# Side-chain swaps in a nanobody against a PilZ domain protein

The target, a PilZ domain-containing protein from Acidobacteriota: MPVKASWIDEESGKKVNVLGTTENIGESSALVNLEVLPPVGSEVKLRILEEEKTIIEVSTKVIRVERDPSKPLAALSVLVNLKKWKDVAMEAAQKWVTRHWQLNYEEEWVN

The starting nanobody: EVQLVESGGGLVQAGGSLRLSCVASGIDIENAVLAWYRQPPGNERDWVATIGITTTLYADSVKGRFTVSRDNAKNTLYLQMNSLEPEDTATYYCWDDDREIWGQGTLVTVSS

Predicted starting complex, target first:
């Protein structure tokens, strides 16, 4: 699923906004592929997108990063609203897989 | 309607202390990313501090002297300023990073 991750740069106080996709979603966690990786231990606002709209927004903490240039990954732990995260994010992930299959098969070939 | 209203500014002597308040209305500040900025006379707006759920960040120039905090029951963000210096003279603004909203500012003047 497409995501937007945001955090505060510790030196400047400016917001950093980064696009990415979910690699995996757990009951209290997410593994995300991000264009730029946040520092370990930082607080990251994670927004899951559907049709360019935020369907859920949660605050997370970066537990670990994997700096593979071909697939940079951040492991995020959800800080609050875990029940809503589990219900909304996991349901949305399943709907996105079904819809993504349908849209990519048909709509990308229609011009 | 969403508003942020700062208060608590004033004139204080160097070495003194002051606490600023930022009251939010129209939103709940619990779990928000909130910040303080300041604009010295004739200069650009500078970052001071940011508070999230588990993190608190400070500009190097204020570390150890300033403390940001929030009171969710009062829907209020605070900035405790200690060991004030003339260089801290500025208009102080609160900022809601999630909604990208500024307050109107409160003036702090530190005299020597």
């Amino acid at each position: 699923m497409p995501v937007k991750a945001s955090w505060i740069d510790e030196e400047s106080g400016k917001k950093v906004n980064v696009l990415g996709t979910t690699e995996n979603i757990g009951e209290s966690s997410a593994l995300v592929n991000l264009e730029v990786l946040p520092p370990v231990g930082s607080e990251v606002k994670l927004r899951i997108l559907e049709e360019e709209k935020t369907i859920i927004e949660v605050s997370t903490k970066v537990i670990r990063v994997e700096r593979d240039p071909s697939k940079p990954l951040a492991a995020l732990s959800v800080l609050v609203n875990l029940k809503k995260w589990k219900d909304v994010a996991m349901e949305a992930a399943q709907k996105w897989v079904t819809r993504h299959w349908q849209l990519n098969y048909e709509e990308e070939w229609v011009n | 309607e969403v508003q942020l209203v700062e208060s608590g500014g004033g004139l204080v002597q160097a070495g003194g202390s002051l606490r600023l308040s930022c009251v939010a209305s129209g939103i709940d500040i619990e779990n928000a990313v909130l910040a303080w900025y300041r604009q010295p006379p004739g200069n650009e707006r500078d970052w001071v501090a940011t508070i999230g759920i588990t993190t608190t960040l400070y500009a190097d120039s204020v570390k150890g002297r300033f403390t940001v905090s929030r009171d969710n029951a009062k829907n209020t963000l605070y900035l405790q300023m200690n060991s004030l210096e003339p260089e801290d003279t500025a208009t102080y603004y609160c900022w809601d990073d999630d909604r990208e909203i500024w307050g109107q500012g409160t003036l702090v003047t530190v005299s020597s």

The site lay on the target's strands and an adjoining loop, where nonpolar Ile8 sat among charged residues such as Glu10, Lys15, Glu43 and Lys45. The nanobody began with CDR2 along target Glu43, CDR1 near Ile8 and Lys45, acidic CDR3 residues facing the lysines, and framework Trp47 against the loop. Numbering is sequential along each chain, not an antibody scheme.

All structures and binding outcomes here were computed, not measured. Each candidate was made from and compared with the reference, meaning the best design up to that point.

## Candidate 1

The first swap was Val33 to Thr in CDR1, where the valine had packed against target Ile8. Predicted affinity rose sharply, making this the reference. Threonine hydrogen-bonded to target Lys45. It has valine's shape with a hydroxyl replacing one methyl, so a less greasy group probably suited the neighborhood of that charge.

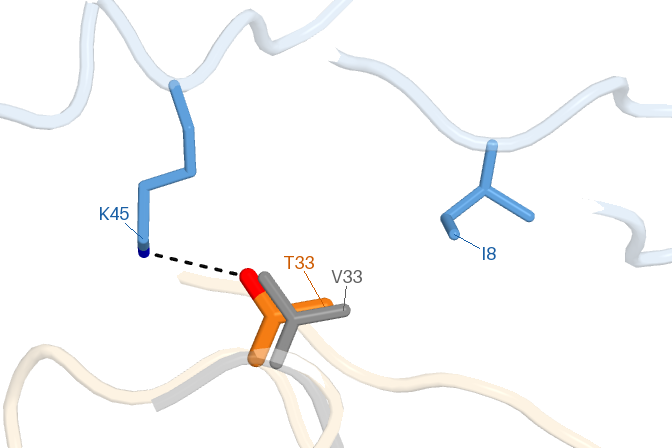
Val33 to Thr beside target Ile8 and Lys45, with the old side chain gray, the new one orange and target residues blue. Each close-up shows one of several predicted models, with close polar atoms joined by dashes; the text follows the consensus of the predictions, so the two can differ.

## Candidate 2

This paired Thr50 to Glu in CDR2 with Asp97 to Glu in CDR3. Thr50 had only grazed target Ile8, while Asp97 lay against target Lys15, forming a salt bridge and a backbone hydrogen bond. The pair ranked far lower and gave no reliable binding pose. A charge beside Ile8 or an overlong acid at Lys15 could have been responsible.

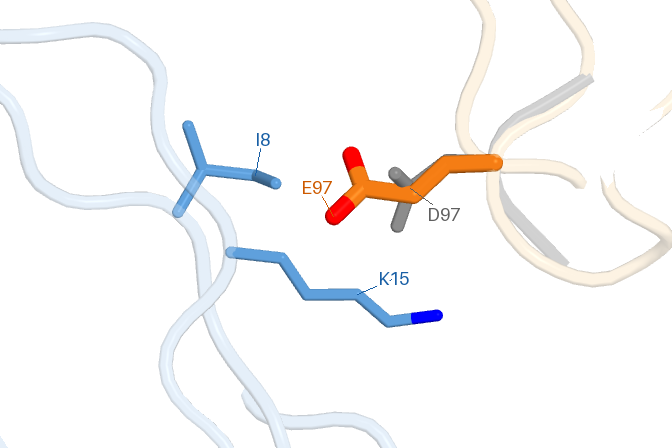
Asp97 to Glu, overlaid on the reference pose, with target Ile8 and Lys15.

## Candidate 3

Thr33 to Val came with Leu57 to Lys in CDR2. The threonine had hydrogen-bonded to target Lys45, and the leucine had rested on target Ile8 and Glu10. The calculation strongly disfavored this candidate and could not place it with confidence. It undid the earlier gain and put a charge near Ile8, and both may have hurt.

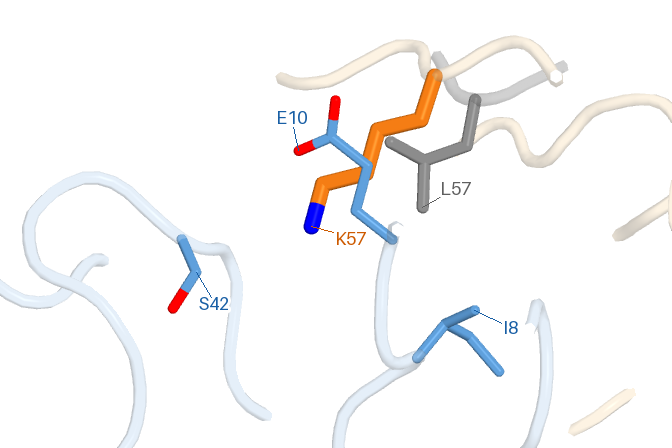
Leu57 to Lys with target Ile8, Glu10 and Ser42.

## Candidate 4

Two CDR3 acids changed, Asp98 to Tyr and Glu100 to Arg. Asp98 had formed a salt bridge with target Lys45, though near the like charge of target Glu57, and Glu100 had paired with target Lys15. The result scored far below the reference, with no dependable pose. Removing both acids and adding a positive charge probably spoiled the match to these lysines.

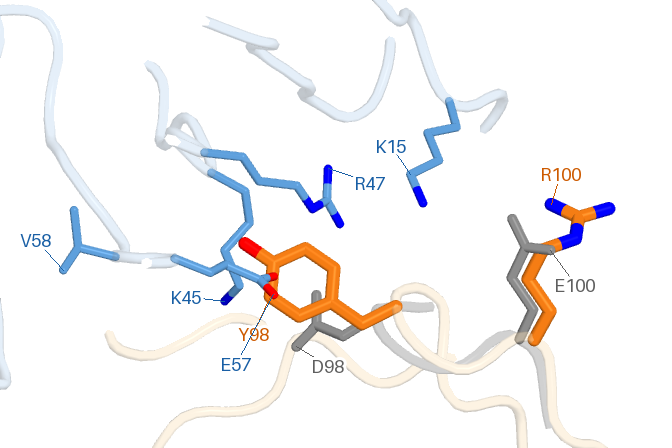
Asp98 to Tyr and Glu100 to Arg, overlaid on the reference pose, with target Lys15, Lys45, Arg47 and Glu57.

## Candidate 5

Both swaps fell in CDR2: Gly52 to Leu and Thr54 to Val. The glycine had hardly reached target Glu43, while the threonine made backbone and side-chain hydrogen bonds to it and touched target Leu79.

The pair was computed to be favorable and became the reference. Both new side chains packed on Glu43 and Val54 kept the backbone bond, although binder Ile53 left target Val80. Added nonpolar contact apparently outweighed the lost hydroxyl, but neither swap was tested alone.

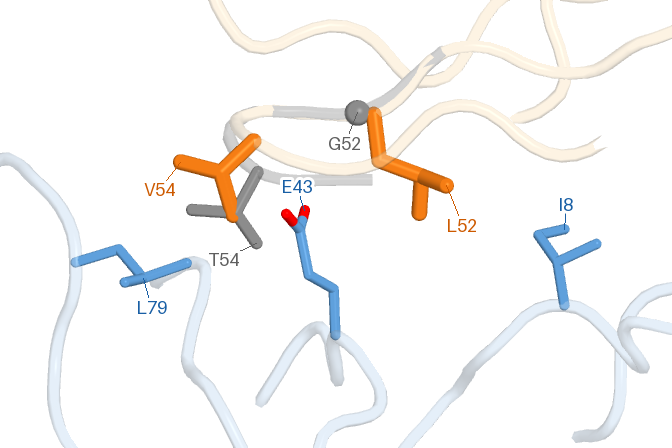
Gly52 to Leu and Thr54 to Val with target Ile8, Glu43 and Leu79.

## Candidate 6

This combined Val54 to Arg, Leu57 to Gln and Asp98 to Ala. The old residues had, respectively, packed and backbone-bonded against target Glu43, covered target Ile8 and Glu10, and formed a salt bridge with target Lys45. Predicted affinity fell steeply, and no convincing pose emerged. Any opportunity for arginine to pair with Glu43 apparently failed to offset losing two nonpolar side chains and an acid.

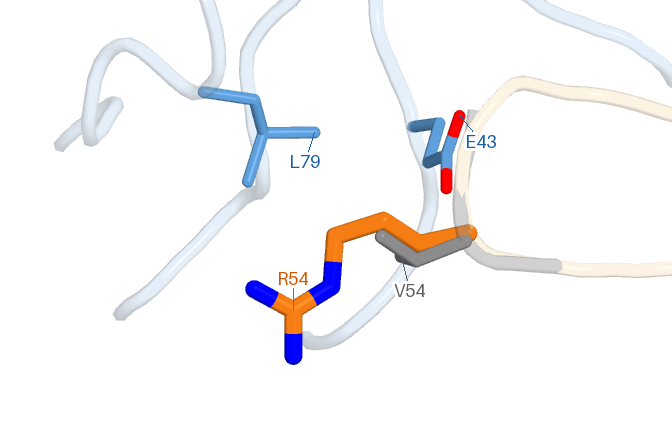
Val54 to Arg, overlaid on the reference pose, with target Glu43 and Leu79.

## Candidate 7

The swaps were Ile53 to Val and Thr55 to Val in CDR2, plus Asp98 to Ile. Ile53 and Thr55 had both backbone-bonded to target Glu43. Ile53 also touched target Leu79, Thr55 added packing and a side-chain bond to Glu43, and Asp98 paired with target Lys45.

This candidate ranked much lower. The backbone bonds survived and Val53 met target Ser59 and Val80, but Val55 had no hydroxyl to offer and Ile98 merely brushed the lysines. The lost polar interactions were the likely cost.

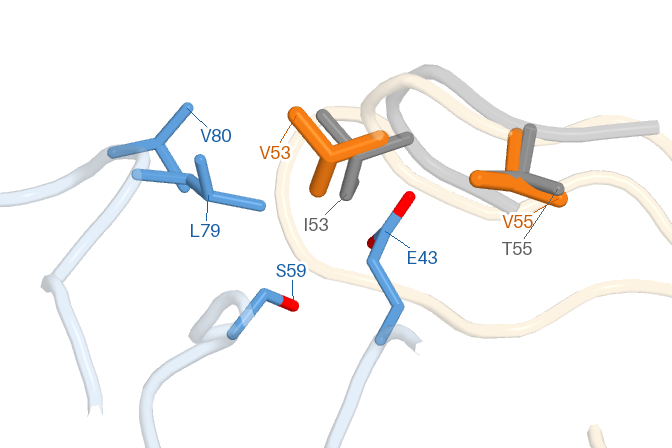
Ile53 to Val and Thr55 to Val with target Glu43, Ser59, Leu79 and Val80.

## Candidate 8

Asn31 to Met changed a CDR1 residue that had backbone-bonded to target Lys45 and packed on target Val80. It scored level with the reference, which stayed in place. Methionine kept both interactions and reached target Asn81, while binder Ile53 and Val54 traded some packing. A backbone bond needs no particular side chain, which may explain the tolerance.

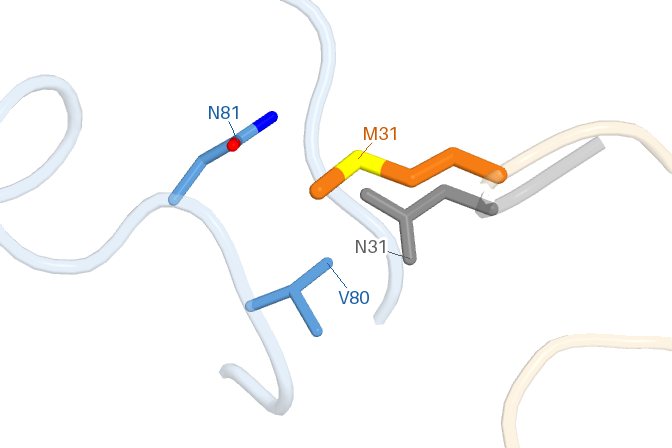
Asn31 to Met with target Val80 and Asn81.

## Candidate 9

Thr50 to Ser removed a methyl from a residue that now packed on target Ile8. Predicted affinity was essentially unchanged, and the swap was not kept. Serine made only glancing contact with Ile8, while binder Asp98 settled against target Lys45. The methyl seemed to contribute little.

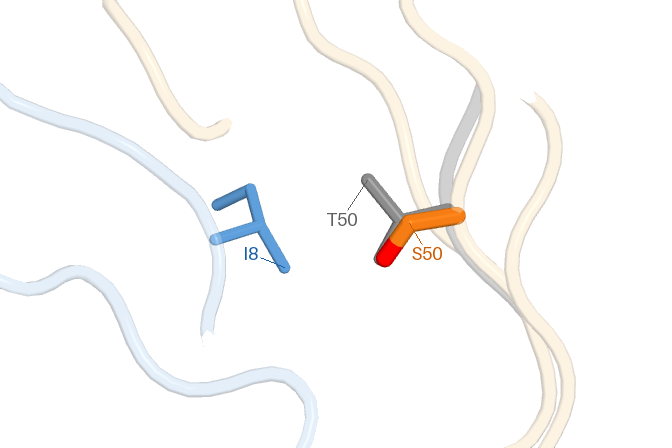
Thr50 to Ser with target Ile8.

## Candidate 10

Asn31 to Thr accompanied Leu52 to Lys. The asparagine had bonded through its backbone to target Lys45 and touched target Val80, and the leucine had packed on target Glu43.

The combination was computed to be highly unfavorable. Thr31 kept the bond but lost Val80. Lys52 packed on Glu43 and hydrogen-bonded to its backbone without forming a salt bridge. An unpaired charge in the interface may have been costly, though Thr31 could share the blame.

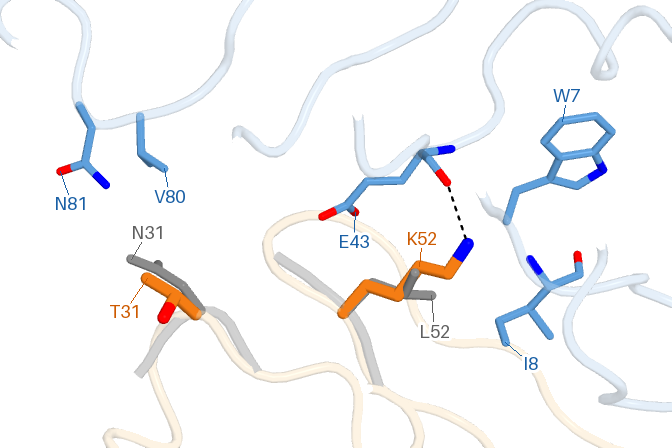
Leu52 to Lys and Asn31 to Thr with target Trp7, Ile8, Glu43 and Val80.

## Candidate 11

Thr33 to Gly removed a side chain that, in this reference, packed on target Ile8. The calculation had no clear preference, so threonine stayed. Glycine made no lasting contact, but binder Leu52 picked up Ile8 and may have compensated. This suggests that the first candidate's gain came partly from removing valine, beyond any hydrogen bond it added.

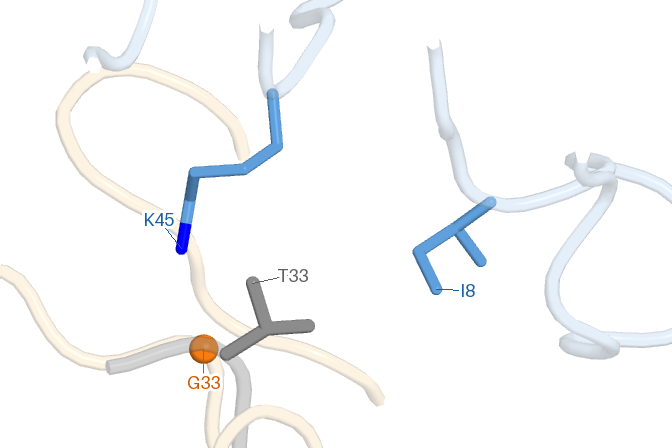
Thr33 to Gly with target Ile8 and Lys45.

## Candidate 12

Leu57 to Asn put a polar amide where leucine had lain across target Ile8 and Glu10. It ranked lower. Asparagine kept Ile8 but lost Glu10, and amid other shifts binder Ile53 lost its backbone bond to target Glu43. The amide was probably a poorer cover for this patch than a hydrocarbon.

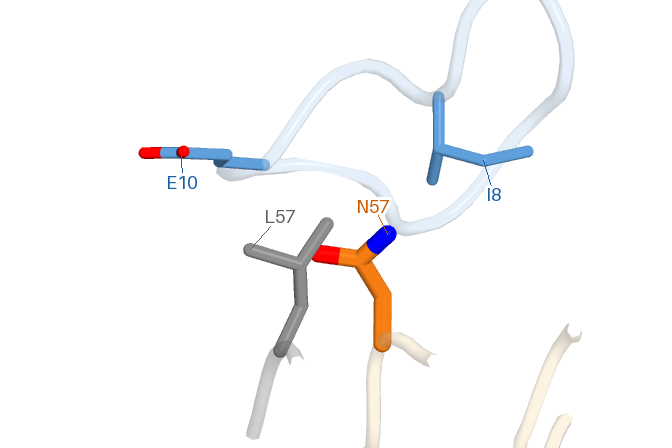
Leu57 to Asn with target Ile8 and Glu10.

## Candidate 13

Val54 to Thr was combined with Leu57 to Ile. The valine had packed on and backbone-bonded to target Glu43, and the leucine had covered target Ile8 and Glu10.

Predicted affinity fell a long way. Thr54 exchanged packing for a side-chain bond to Glu43, Ile57 kept leucine's partners, and binder Asp97 lost its backbone bond to target Lys15. These modest changes do not readily explain so large a drop.

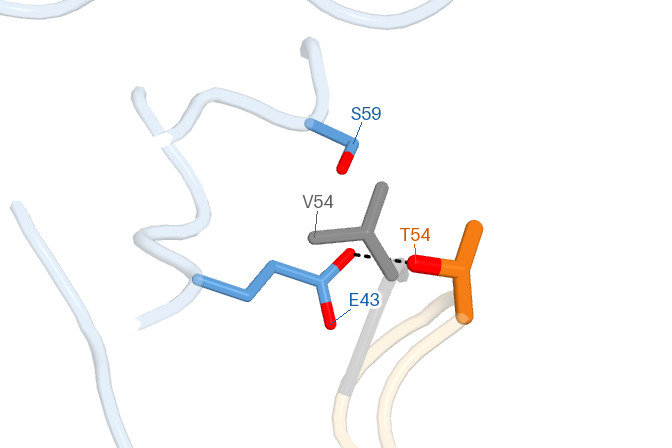
Val54 to Thr with target Glu43 and Ser59, the old binder overlaid on the new pose.

## Candidate 14

Three swaps came together: Asn31 to Met, Thr50 to Val and Leu57 to Val. Asn31 had touched target Val80 and backbone-bonded to target Lys45. Thr50 and Leu57 had shared target Ile8, with Leu57 also on target Glu10.

This candidate scored above the reference and replaced it. Met31 added target Glu57 and Val58 to its contacts, Val50 added target Gly13, and Val57 kept leucine's partners. Binder Trp47 gained a bond to the backbone of target Ser12 and Leu52 reached target Trp7, though Ile53 lost its backbone bond to target Glu43. Better overall packing was a plausible cause. Met31 alone had been neutral, so the valines or the combination probably mattered.

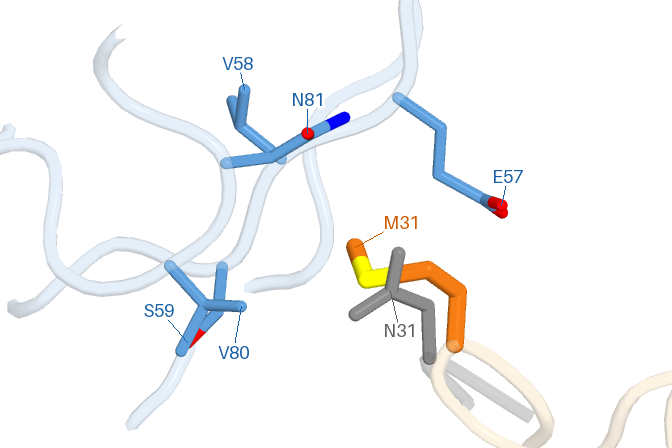
Asn31 to Met with target Glu57, Val58, Val80 and Asn81, the old binder overlaid on the new pose.

## Candidate 15

Next were Leu52 to Gly and Ile53 to Leu. Leu52 had been nestled among target Trp7, Ile8, Glu43, Val44 and Lys45, with Ile53 against target Lys45 and Ser59.

The pair was heavily disfavored by the calculation. Gly52 scarcely met Glu43, while Leu53 backbone-bonded to it and moved onto target Leu79 and Val80. Emptying the space that Leu52 had filled was the likeliest penalty, though it was not isolated.

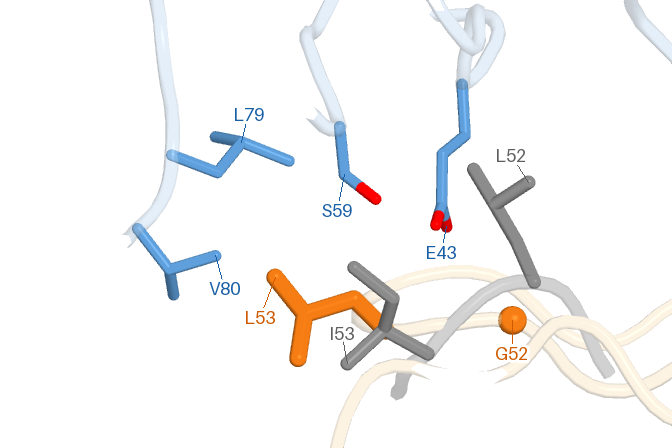
Ile53 to Leu and Leu52 to Gly with target Glu43, Ser59, Leu79 and Val80, the old binder overlaid on the new pose.

## Candidate 16

This joined Thr33 to Gly, Leu52 to His and Ile53 to Val. Thr33 had packed on target Lys15 and hydrogen-bonded to target Lys45, Leu52 had filled the space between target Trp7 and Val44, and Ile53 had touched target Lys45 and Ser59.

It scored well below the reference. His52 kept most of leucine's neighbors and bonded to the backbone of target Ser6 and Lys45, but Gly33 and Val53 largely let go of Lys45. The new bonds apparently could not repay the lost packing and the burial of a polar ring.

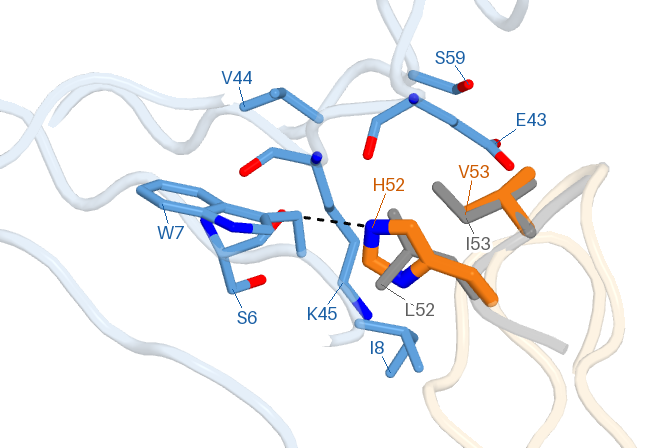
Leu52 to His and Ile53 to Val with target Ser6, Trp7, Ile8, Lys45 and Ser59.

## Candidate 17

Leu52 to Phe enlarged the side chain lying among target Trp7, Ile8, Glu43, Val44 and Lys45. Predicted affinity dropped sharply. Phenylalanine kept all those neighbors and added target Ser6, but binder Thr33 left target Lys15 and binder Trp47 lost its bond to target Ser12. The rigid ring probably fitted poorly enough to disturb contacts elsewhere.

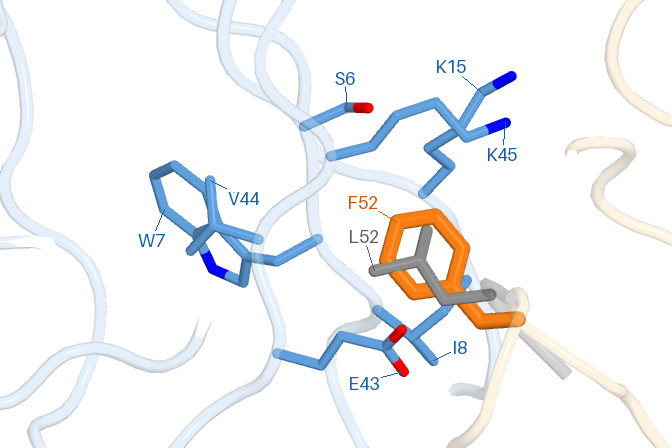
Leu52 to Phe with target Ser6, Trp7, Ile8, Glu43, Val44 and Lys45.

## Candidate 18

Ile53 to Tyr came with Thr55 to His. The isoleucine had packed on target Lys45 and Ser59, and the threonine had held target Glu43 through packing and both backbone and side-chain bonds.

The candidate ranked far lower and was not kept. Tyr53 backbone-bonded to Glu43 and traded Lys45 for target Val80, which binder Met31 lost. His55 bonded to target Glu10 but gave up the side-chain bond to Glu43. That loss, or crowding by the rings, may explain the result.

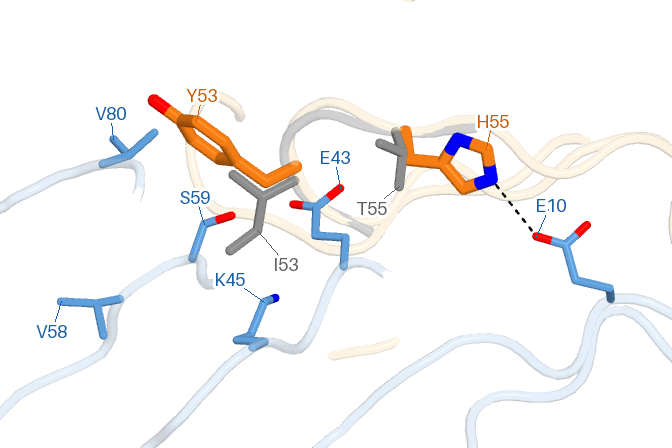
Ile53 to Tyr and Thr55 to His with target Glu10, Glu43, Lys45, Ser59 and Val80.

## What this target wants from a binder

The best design was candidate 14, which ranked far above the start with a confidently predicted interface. It carried Met31, Thr33, Val50, Leu52, Val54 and Val57.

Its sequence: EVQLVESGGGLVQAGGSLRLSCVASGIDIEMATLAWYRQPPGNERDWVAVILIVTTVYADSVKGRFTVSRDNAKNTLYLQMNSLEPEDTATYYCWDDDREIWGQGTLVTVSS

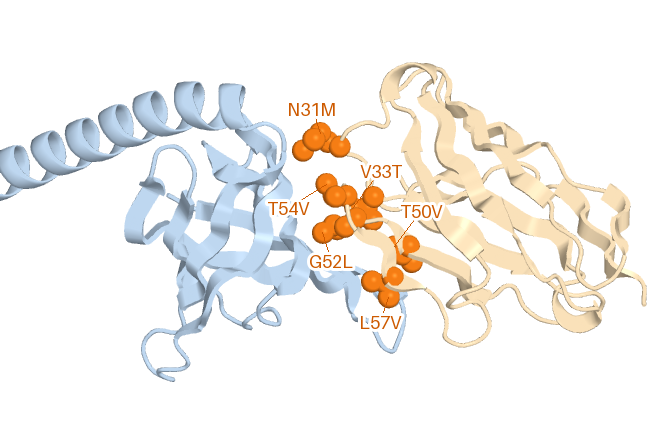
The whole final complex, with the target pale blue, the binder pale orange and side chains that differ from the start as orange spheres.

The predictions favor an aliphatic CDR2. Binder Leu52 fills the space among target Trp7, Ile8 and Glu43 to Lys45, Val50 and Val57 flank Ile8, and Ile53 meets Lys45 and Ser59. Val54 and Thr55 make backbone bonds to target Glu43, with the Thr55 hydroxyl adding a side-chain bond.

Around this center, binder Thr33 is preferred over valine beside target Lys45, Met31 reaches target Val80, and Trp47 holds the loop at target Ser12 and Gly13. The CDR3 acids match the basic patch, Asp97 pairing with target Lys15 and Asp98 with Lys15, Lys45 and Arg47.

The clearest things to avoid, according to the predictions, are phenylalanine at binder position 52 and asparagine at 57, each tested alone. Adding charges to CDR2, replacing Thr55 and removing the CDR3 acids were also disfavored, but only alongside other swaps, so those lessons are less certain.